Substitutions in a minibinder against a PTS-regulatory domain

A methionine on one of the target's helices offers a flexible, nonpolar surface on which two binder helices converge. The target is a protein containing a PTS-regulatory domain, from Bacillales, and the binder is a helical miniprotein of 63 residues. Every structure and binding effect described here is computed rather than measured.

Target sequence: MDINQLKERMDILLSSSVVSTIAADITALAFMHLQSHLKKDAIEGAEMLFTHLPTALTRIEKGEQVEAPHPALLDEVKQSPEASTAMKEIDFLQQQWKKQLPQEEIDFLLIHYTNVLQINKGGN

Starting binder sequence: NLEKLLYEKFIEYVREEIGEEEAEELEEMAEENEEVYDLAASMPPTRAAYERVKSFMEVVKKQ

Modelled complex:
Amino acid sequence: MDINQLKERMDILLSSSVVSTIAADITALAFMHLQSHLKKDAIEGAEMLFTHLPTALTRIEKGEQVEAPHPALLDEVKQSPEASTAMKEIDFLQQQWKKQLPQEEIDFLLIHYTNVLQINKGGN
Amino acid sequence: NLEKLLYEKFIEYVREEIGEEEAEELEEMAEENEEVYDLAASMPPTRAAYERVKSFMEVVKKQ
Repeated sequence: MDINQLKERMDILLSSSVVSTIAADITALAFMHLQSHLKKDAIEGAEMLFTHLPTALTRIEKGEQVEAPHPALLDEVKQSPEASTAMKEIDFLQQQWKKQLPQEEIDFLLIHYTNVLQINKGGN
Repeated sequence: NLEKLLYEKFIEYVREEIGEEEAEELEEMAEENEEVYDLAASMPPTRAAYERVKSFMEVVKKQ
């Protein structure tokens, strides 16, 4: 997924009213922030993360809650070498989002970001 | 695989709480469209989430 493919995904999600304009805008910032870290224009296996992220931000905006991911999966992900970098990407999201992100949504984002970072391990 | 687990949990919610026909329609579209699959796997098992996926499927059908 490159920035043009990201914009195409955001356009269809916006046109269906699944995501808000604020959620789509912050998602684009998050994508570019991850590109900068990876030093990649195209991020492999990113489609799920960048579909989940704008839908999660839209839920948070509407005050909707989710159940936390299974504790065993979350614990496994937290042990990954990539988890610390995933948390830095989530800290960037927190800086863009004016309200505290719910912990349950942070936990899902940690899982998705860690997976994408693992797929893109080794850079160029 | 988390994506598949989340997708199957959402489909089962739709089947049990919305209806078999609605779940079958969603399954069929998710097999044909990566965007529908990705969206369904991104959703909590709630009626509000199903209504968003339904709206998205209507937009996808018009393409």

Each variant makes one substitution in the binder and is compared with the baseline, the best design so far. The starting design is the first baseline.

Does the Val59Ala variant bind the target more or less avidly than the baseline?

Result: Far less avidly, by prediction. Binder Val59, in helix 4, rests against target Ser16. Alanine still reaches that serine but offers less surface, and binder Ser42 loses its backbone hydrogen bond to target Arg59. The smaller side chain may let the binder settle differently.

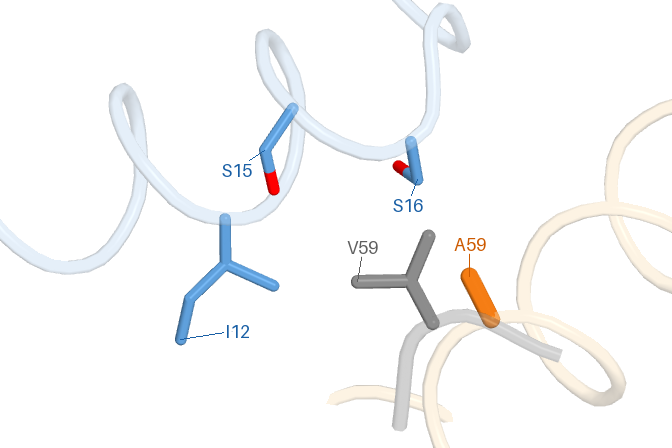
Val59Ala beside target Ile12, Ser15 and Ser16, with the old side chain gray, the new one orange and target residues blue. Each close-up shows one of several predicted models, with close polar atoms joined by dashes; a bond that most other predictions lack is treated as absent in the text.

In which direction does Val60Asn shift affinity?

Result: Downward; predicted affinity drops. Binder Val60, in helix 4, only grazes target Ile12. Asparagine adds a hydrogen bond to target Ser16, but binder Asp38 and Ala41 both come away from target Met48. The new bond probably does not repay the lost packing.

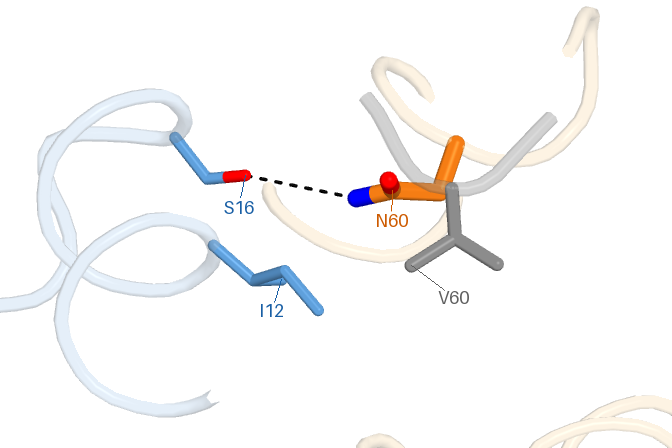
Val60Asn with target Ile12 and Ser16.

What happens to binding in the Met43Trp variant?

Result: It is expected to fall sharply. Binder Met43 lies in a loop, lightly brushing target Val18, Thr55 and Arg59. With tryptophan, the complex cannot be modelled reliably, perhaps because the rigid double ring does not fit where a flexible chain does.

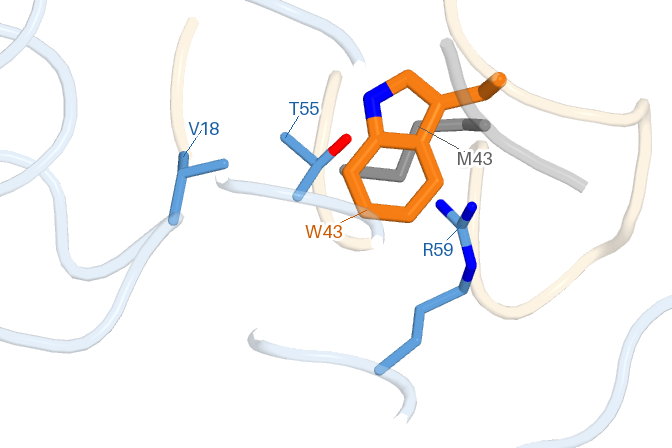
Met43Trp with target Val18, Thr55 and Arg59.

True or false: Leu39Met would boost the binder's affinity.

Result: False; computed affinity goes down steeply. Binder Leu39, in helix 3, sits against target Val18 and Thr51, whereas the methionine variant finds no dependable placement. Both side chains are nonpolar and similar in size, so leucine's branched shape may be what matters.

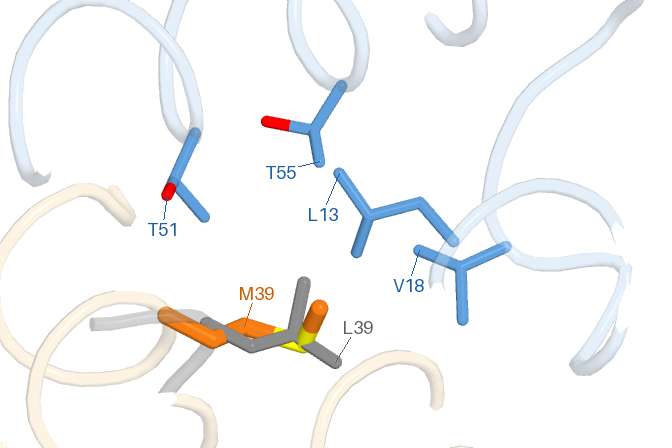
Leu39Met with target Leu13, Val18, Thr51 and Thr55.

Does the Val59Asn variant hold the target more or less avidly than the baseline?

Result: Less avidly, as modelled. Asparagine keeps valine's contact with target Ser16 and adds a hydrogen bond to it, while binder Asp38 leaves target Met48. An amide must give up water to bond across an interface, which may explain why a nonpolar group of valine's size does better.

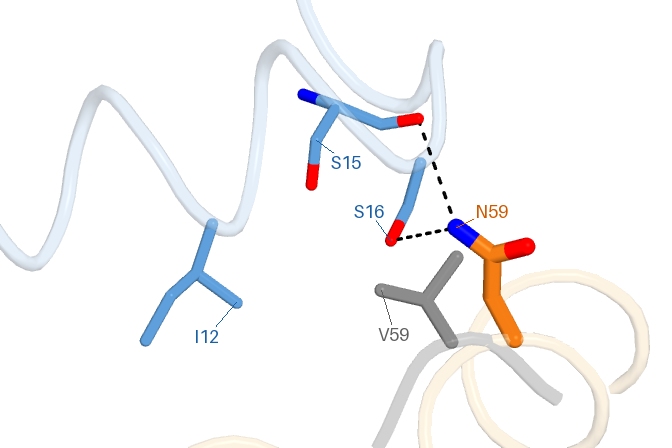
Val59Asn with target Ile12, Ser15 and Ser16.

Which way does Leu39Ile move affinity?

Result: Neither way; predicted affinity is about unchanged, and the baseline keeps leucine. Isoleucine trades target Val18 and Thr51 for target Leu13, which binder Phe56 no longer touches. One branched, nonpolar side chain can apparently stand in for another by using a neighboring part of the patch.

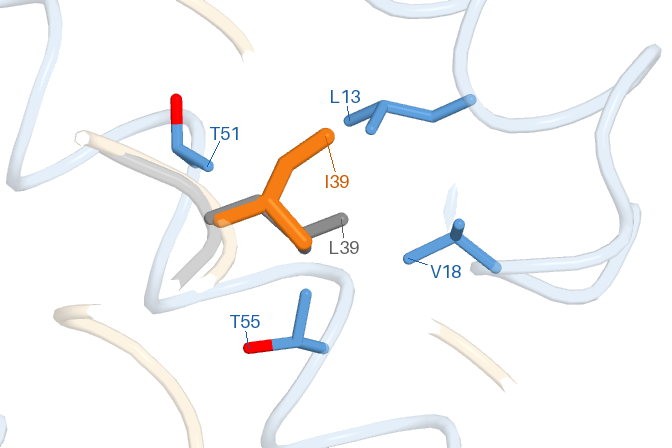
Leu39Ile with target Leu13, Val18, Thr51 and Thr55.

What becomes of binding in the Leu2Ile variant?

Result: It is predicted to go up, and Leu2Ile is carried forward in the new baseline. Binder Leu2, in helix 1, meets target Ile111; isoleucine keeps that contact and also reaches target Leu73. Binder Tyr37 settles against target Met48 as well. Fuller coverage of nonpolar surface plausibly accounts for the gain.

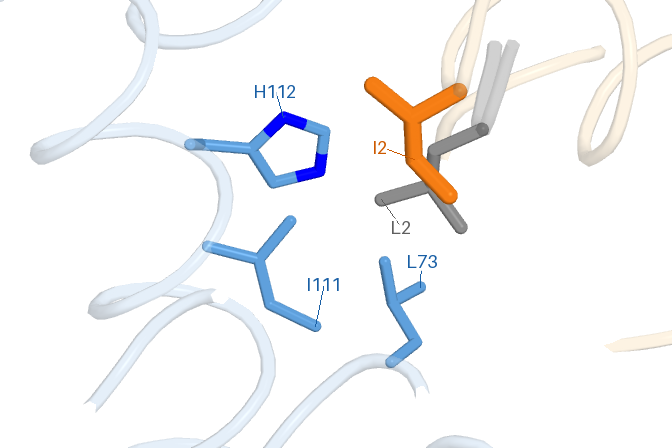
Leu2Ile with target Leu73, Ile111 and His112.

True or false: Phe56Trp would raise affinity for the target.

Result: False; expected affinity falls a long way. Binder Phe56, in helix 4, lies across target Ile12, Leu13, Ser16 and Val18. With tryptophan, no trustworthy bound arrangement emerges, suggesting that this patch lacks room for a larger ring.

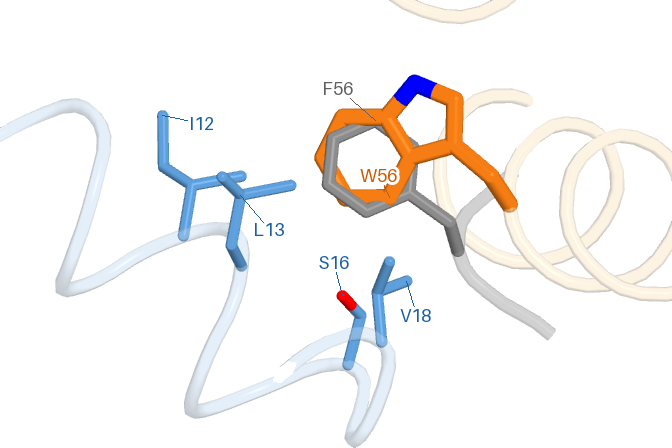
Phe56Trp with target Ile12, Leu13, Ser16 and Val18.

Does the Phe56Ile variant bind more or less avidly than the baseline?

Result: Much less avidly, according to the prediction. Isoleucine retains target Ile12 and Ser16 but gives up Leu13 and Val18, and binder Ser42 loses its backbone hydrogen bond to target Arg59. Branching next to the backbone may sit awkwardly here and disturb the wider interface.

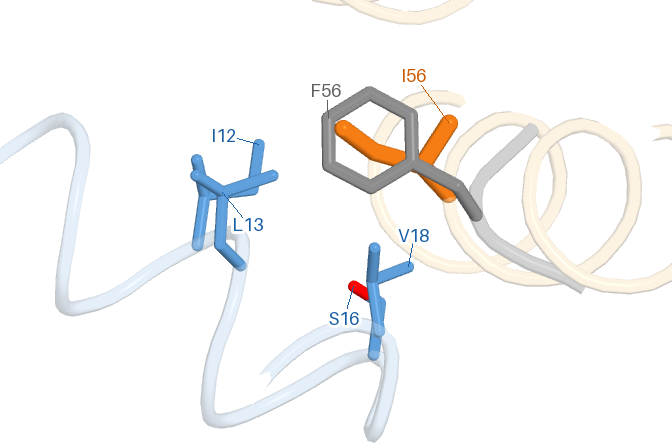
Phe56Ile with target Ile12, Leu13, Ser16 and Val18.

In which direction does Ser42Glu shift affinity?

Result: Downward, with a large predicted drop. Binder Ser42, in helix 3, nestles against target His52 and hydrogen-bonds to that residue's backbone, while its own backbone bonds to target Arg59. Glutamate leaves the complex without a reliable structure. So close an approach probably cannot accommodate a longer, charged side chain.

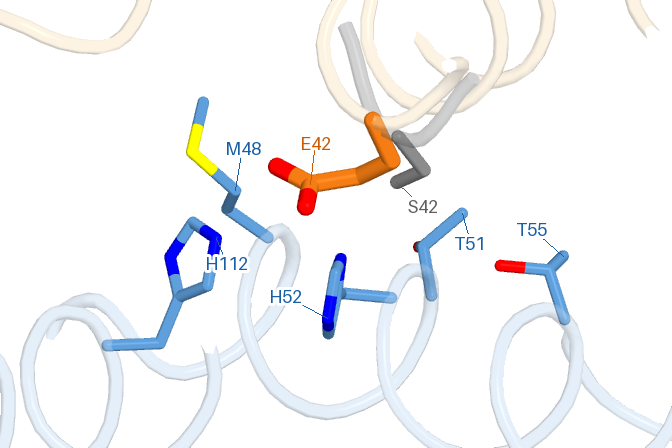
Ser42Glu with target Met48, Thr51, His52, Thr55 and His112.

What happens to binding in the Glu35Asp variant?

Result: Computed binding weakens greatly. Binder Glu35, in helix 3, lies along target Arg9. The shorter aspartate forms a salt bridge with that arginine, while binder Tyr37 loses target Met48. These changes do not readily explain so large a loss, but they show that a new salt bridge is no guarantee of improvement.

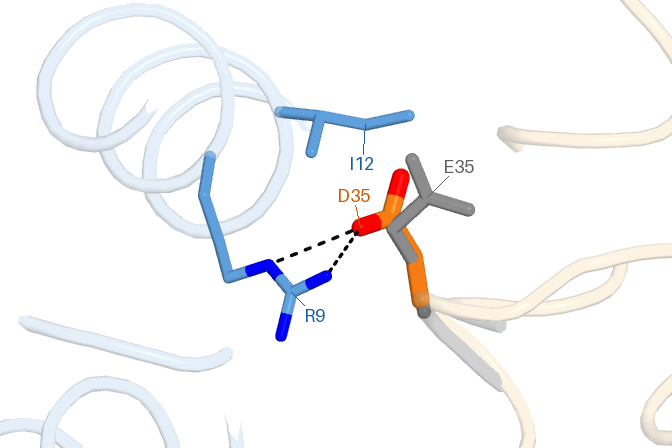
Glu35Asp with target Arg9 and Ile12.

True or false: Phe56Val would strengthen binding.

Result: False; modelled affinity goes down. Of the ring's target partners, valine keeps only Val18. Binder Leu39 loses that same residue, and binder Tyr37 and Asp38 lose target Met48. Like isoleucine, valine branches beside the backbone, and it seems to unsettle the packing of helix 3.

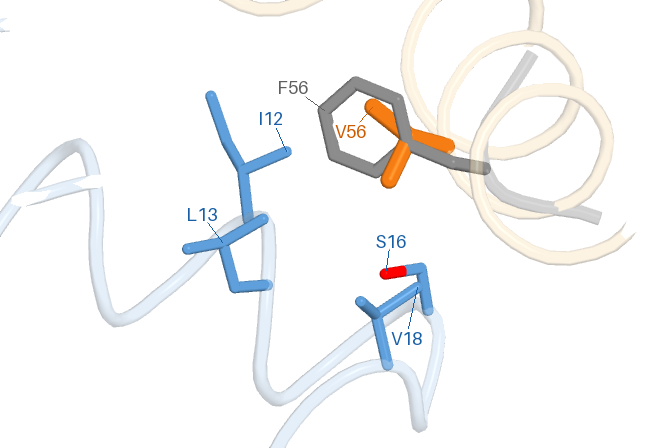
Phe56Val with target Ile12, Leu13, Ser16 and Val18.

Does the Ser42Tyr variant bind more or less avidly than the baseline?

Result: Far less avidly, by prediction. Serine's snug fit against target His52 gives way to a complex that cannot be placed with confidence. Tyrosine has a hydroxyl too and carries no charge, so its shared outcome with glutamate points to size as the likely problem.

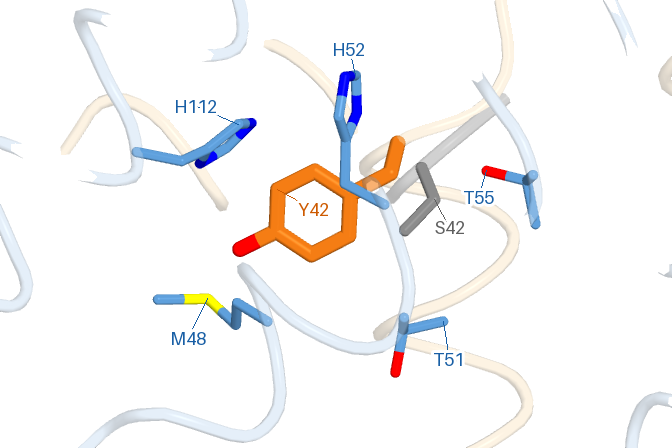
Ser42Tyr with target Met48, Thr51, His52, Thr55 and His112.

Which way does Glu3Arg shift affinity?

Result: Neither way; computed affinity stays about level, and glutamate is retained. Binder Glu3, in helix 1, leans on target Met48, as does arginine, although binder Tyr37 loses its own contact there. Tolerance of a reversed charge suggests that the methionine mainly meets the hydrocarbon stretch both side chains share.

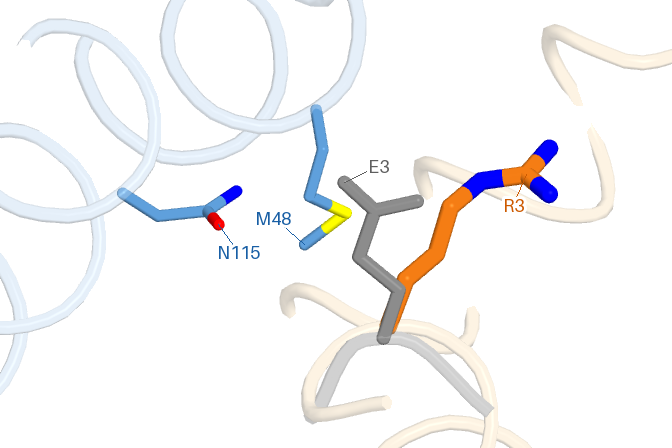
Glu3Arg with target Met48 and Asn115.

What does Asp38Ala do to binding?

Result: It is expected to stay put, and the baseline keeps aspartate. Binder Asp38, in helix 3, forms a salt bridge with target Arg9 and touches target Met48 and Thr51; alanine preserves only the packing. The bridge may be worth little, or its loss may be offset as binder Leu6 reaches target Phe108 and the charge repulsion between binder Glu34 and target Glu47 eases.

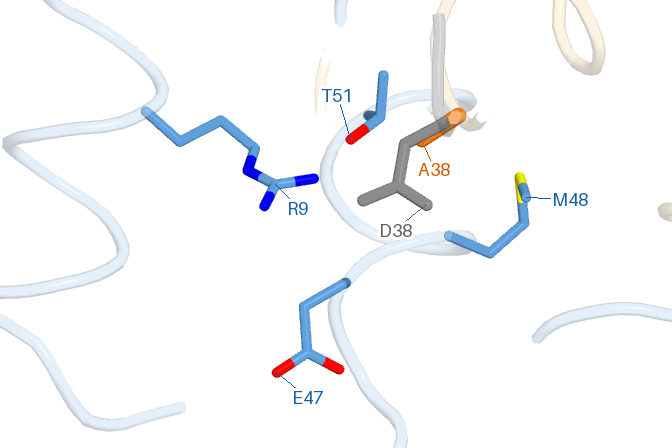
Asp38Ala with target Arg9, Glu47, Met48 and Thr51.

True or false: Val60Trp would boost affinity.

Result: False; predicted affinity declines. Tryptophan turns valine's glancing contact with target Ile12 into real packing, but binder Leu39 loses target Thr51. As with asparagine here, a local gain appears to come at the expense of helix 3.

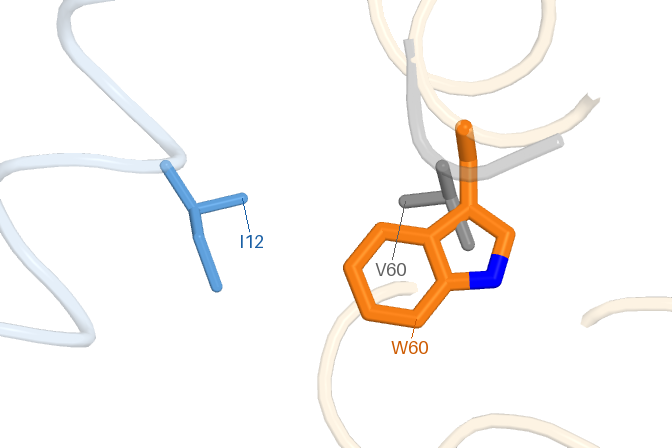
Val60Trp with target Ile12.

Does the Leu39Ser variant hold the target more or less avidly than the baseline?

Result: Much less avidly, as computed. Leucine covers target Val18 and Thr51, whereas the serine variant yields no credible bound structure. A small polar group probably leaves that surface unfilled, consistent with a preference for a branched, nonpolar side chain.

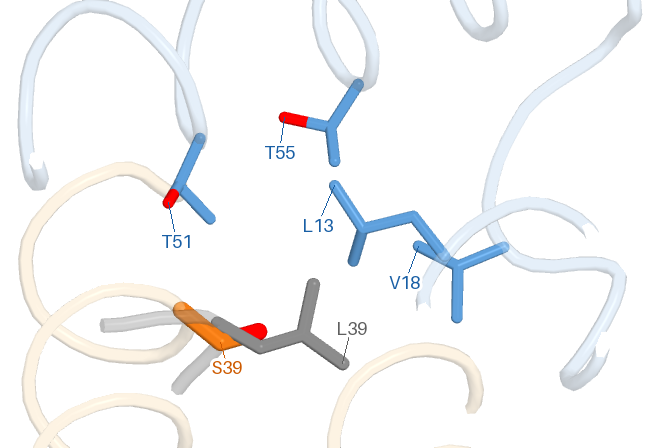
Leu39Ser with target Leu13, Val18, Thr51 and Thr55.

In which direction does Glu3Tyr move affinity?

Result: Downward; affinity is predicted to drop. Tyrosine keeps glutamate's contact with target Met48, adds packing against target His112, and hydrogen-bonds to target His112 and Asn115. The contacts do not explain the decline.

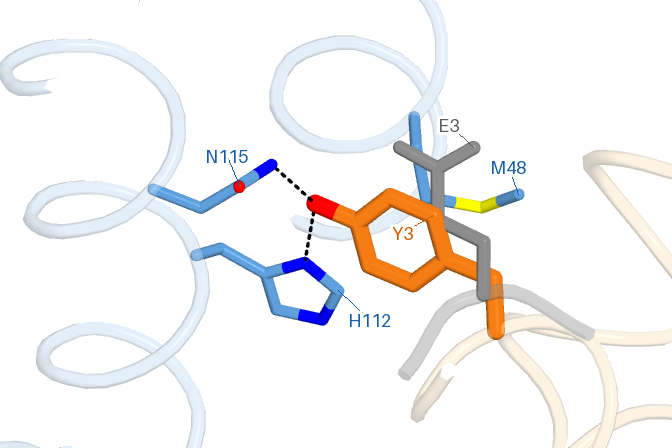
Glu3Tyr with target Met48, His112 and Asn115.

What happens to binding in the Phe56Ala variant?

Result: It is predicted to go up, and Phe56Ala joins the baseline. Alanine surrenders the ring's broad contact and only skims target Ser16 and Val18. However, binder Glu35 now reaches target Ile12, binder Leu39 reaches target Leu13, and binder Leu6 meets target Phe108. Small, unbranched and well suited to a helix, alanine may let its neighbors close in on the target in a way that valine and isoleucine do not.

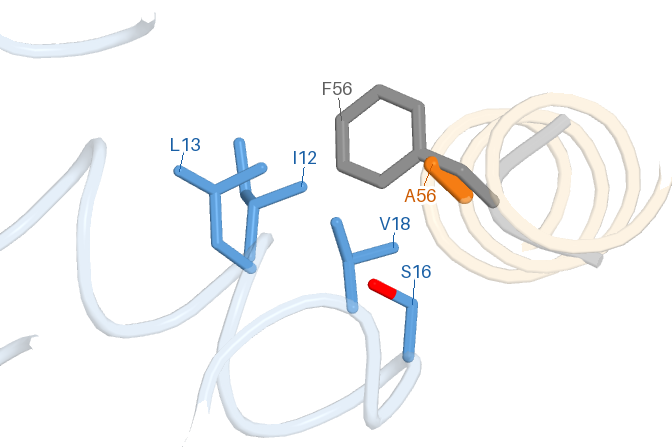
Phe56Ala with target Ile12, Leu13, Ser16 and Val18.

The best design overall combines Leu2Ile and Phe56Ala. It is predicted to bind better than the starting design, and its interface is modelled with confidence.

Final binder sequence: NIEKLLYEKFIEYVREEIGEEEAEELEEMAEENEEVYDLAASMPPTRAAYERVKSAMEVVKKQ

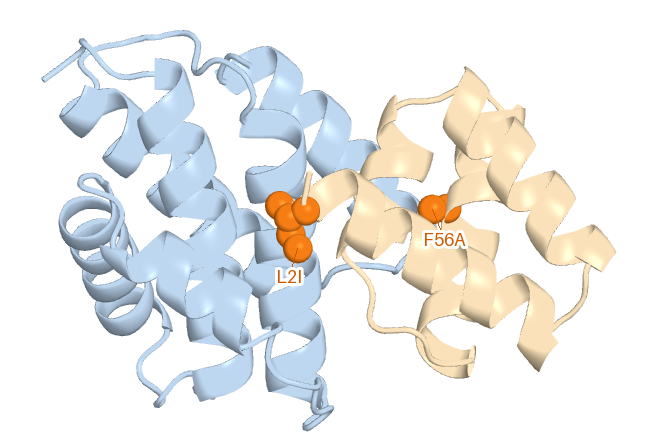
The final complex, with the target pale blue, the binder pale orange, and the Leu2Ile and Phe56Ala side chains as orange spheres.

For this target, the predictions favor an interface built around binder helix 3. Position 39 needs a branched, nonpolar side chain, leucine or isoleucine, at the patch formed by target Leu13, Val18 and Thr51. Position 42 does best with a small serine, hydrogen-bonded to target His52 and Arg59, and position 35 with glutamate rather than aspartate beside target Arg9. Binder Glu3, Tyr37, Asp38 and Ala41 gather around target Met48, where the negative charge at either position 3 or position 38 appears dispensable.

On the binder's other helices, the predictions favor isoleucine at position 2 against target Leu73 and Ile111, valine at 59 against target Ser15 and Ser16, alanine at 56, and valine left in place at 60. They argue against large side chains at 42, tryptophan at 43, 56 or 60, tyrosine at 3, and branching next to the backbone at 56. Above all, they favor a close fit across the whole site over an extra hydrogen bond or salt bridge that costs packing elsewhere.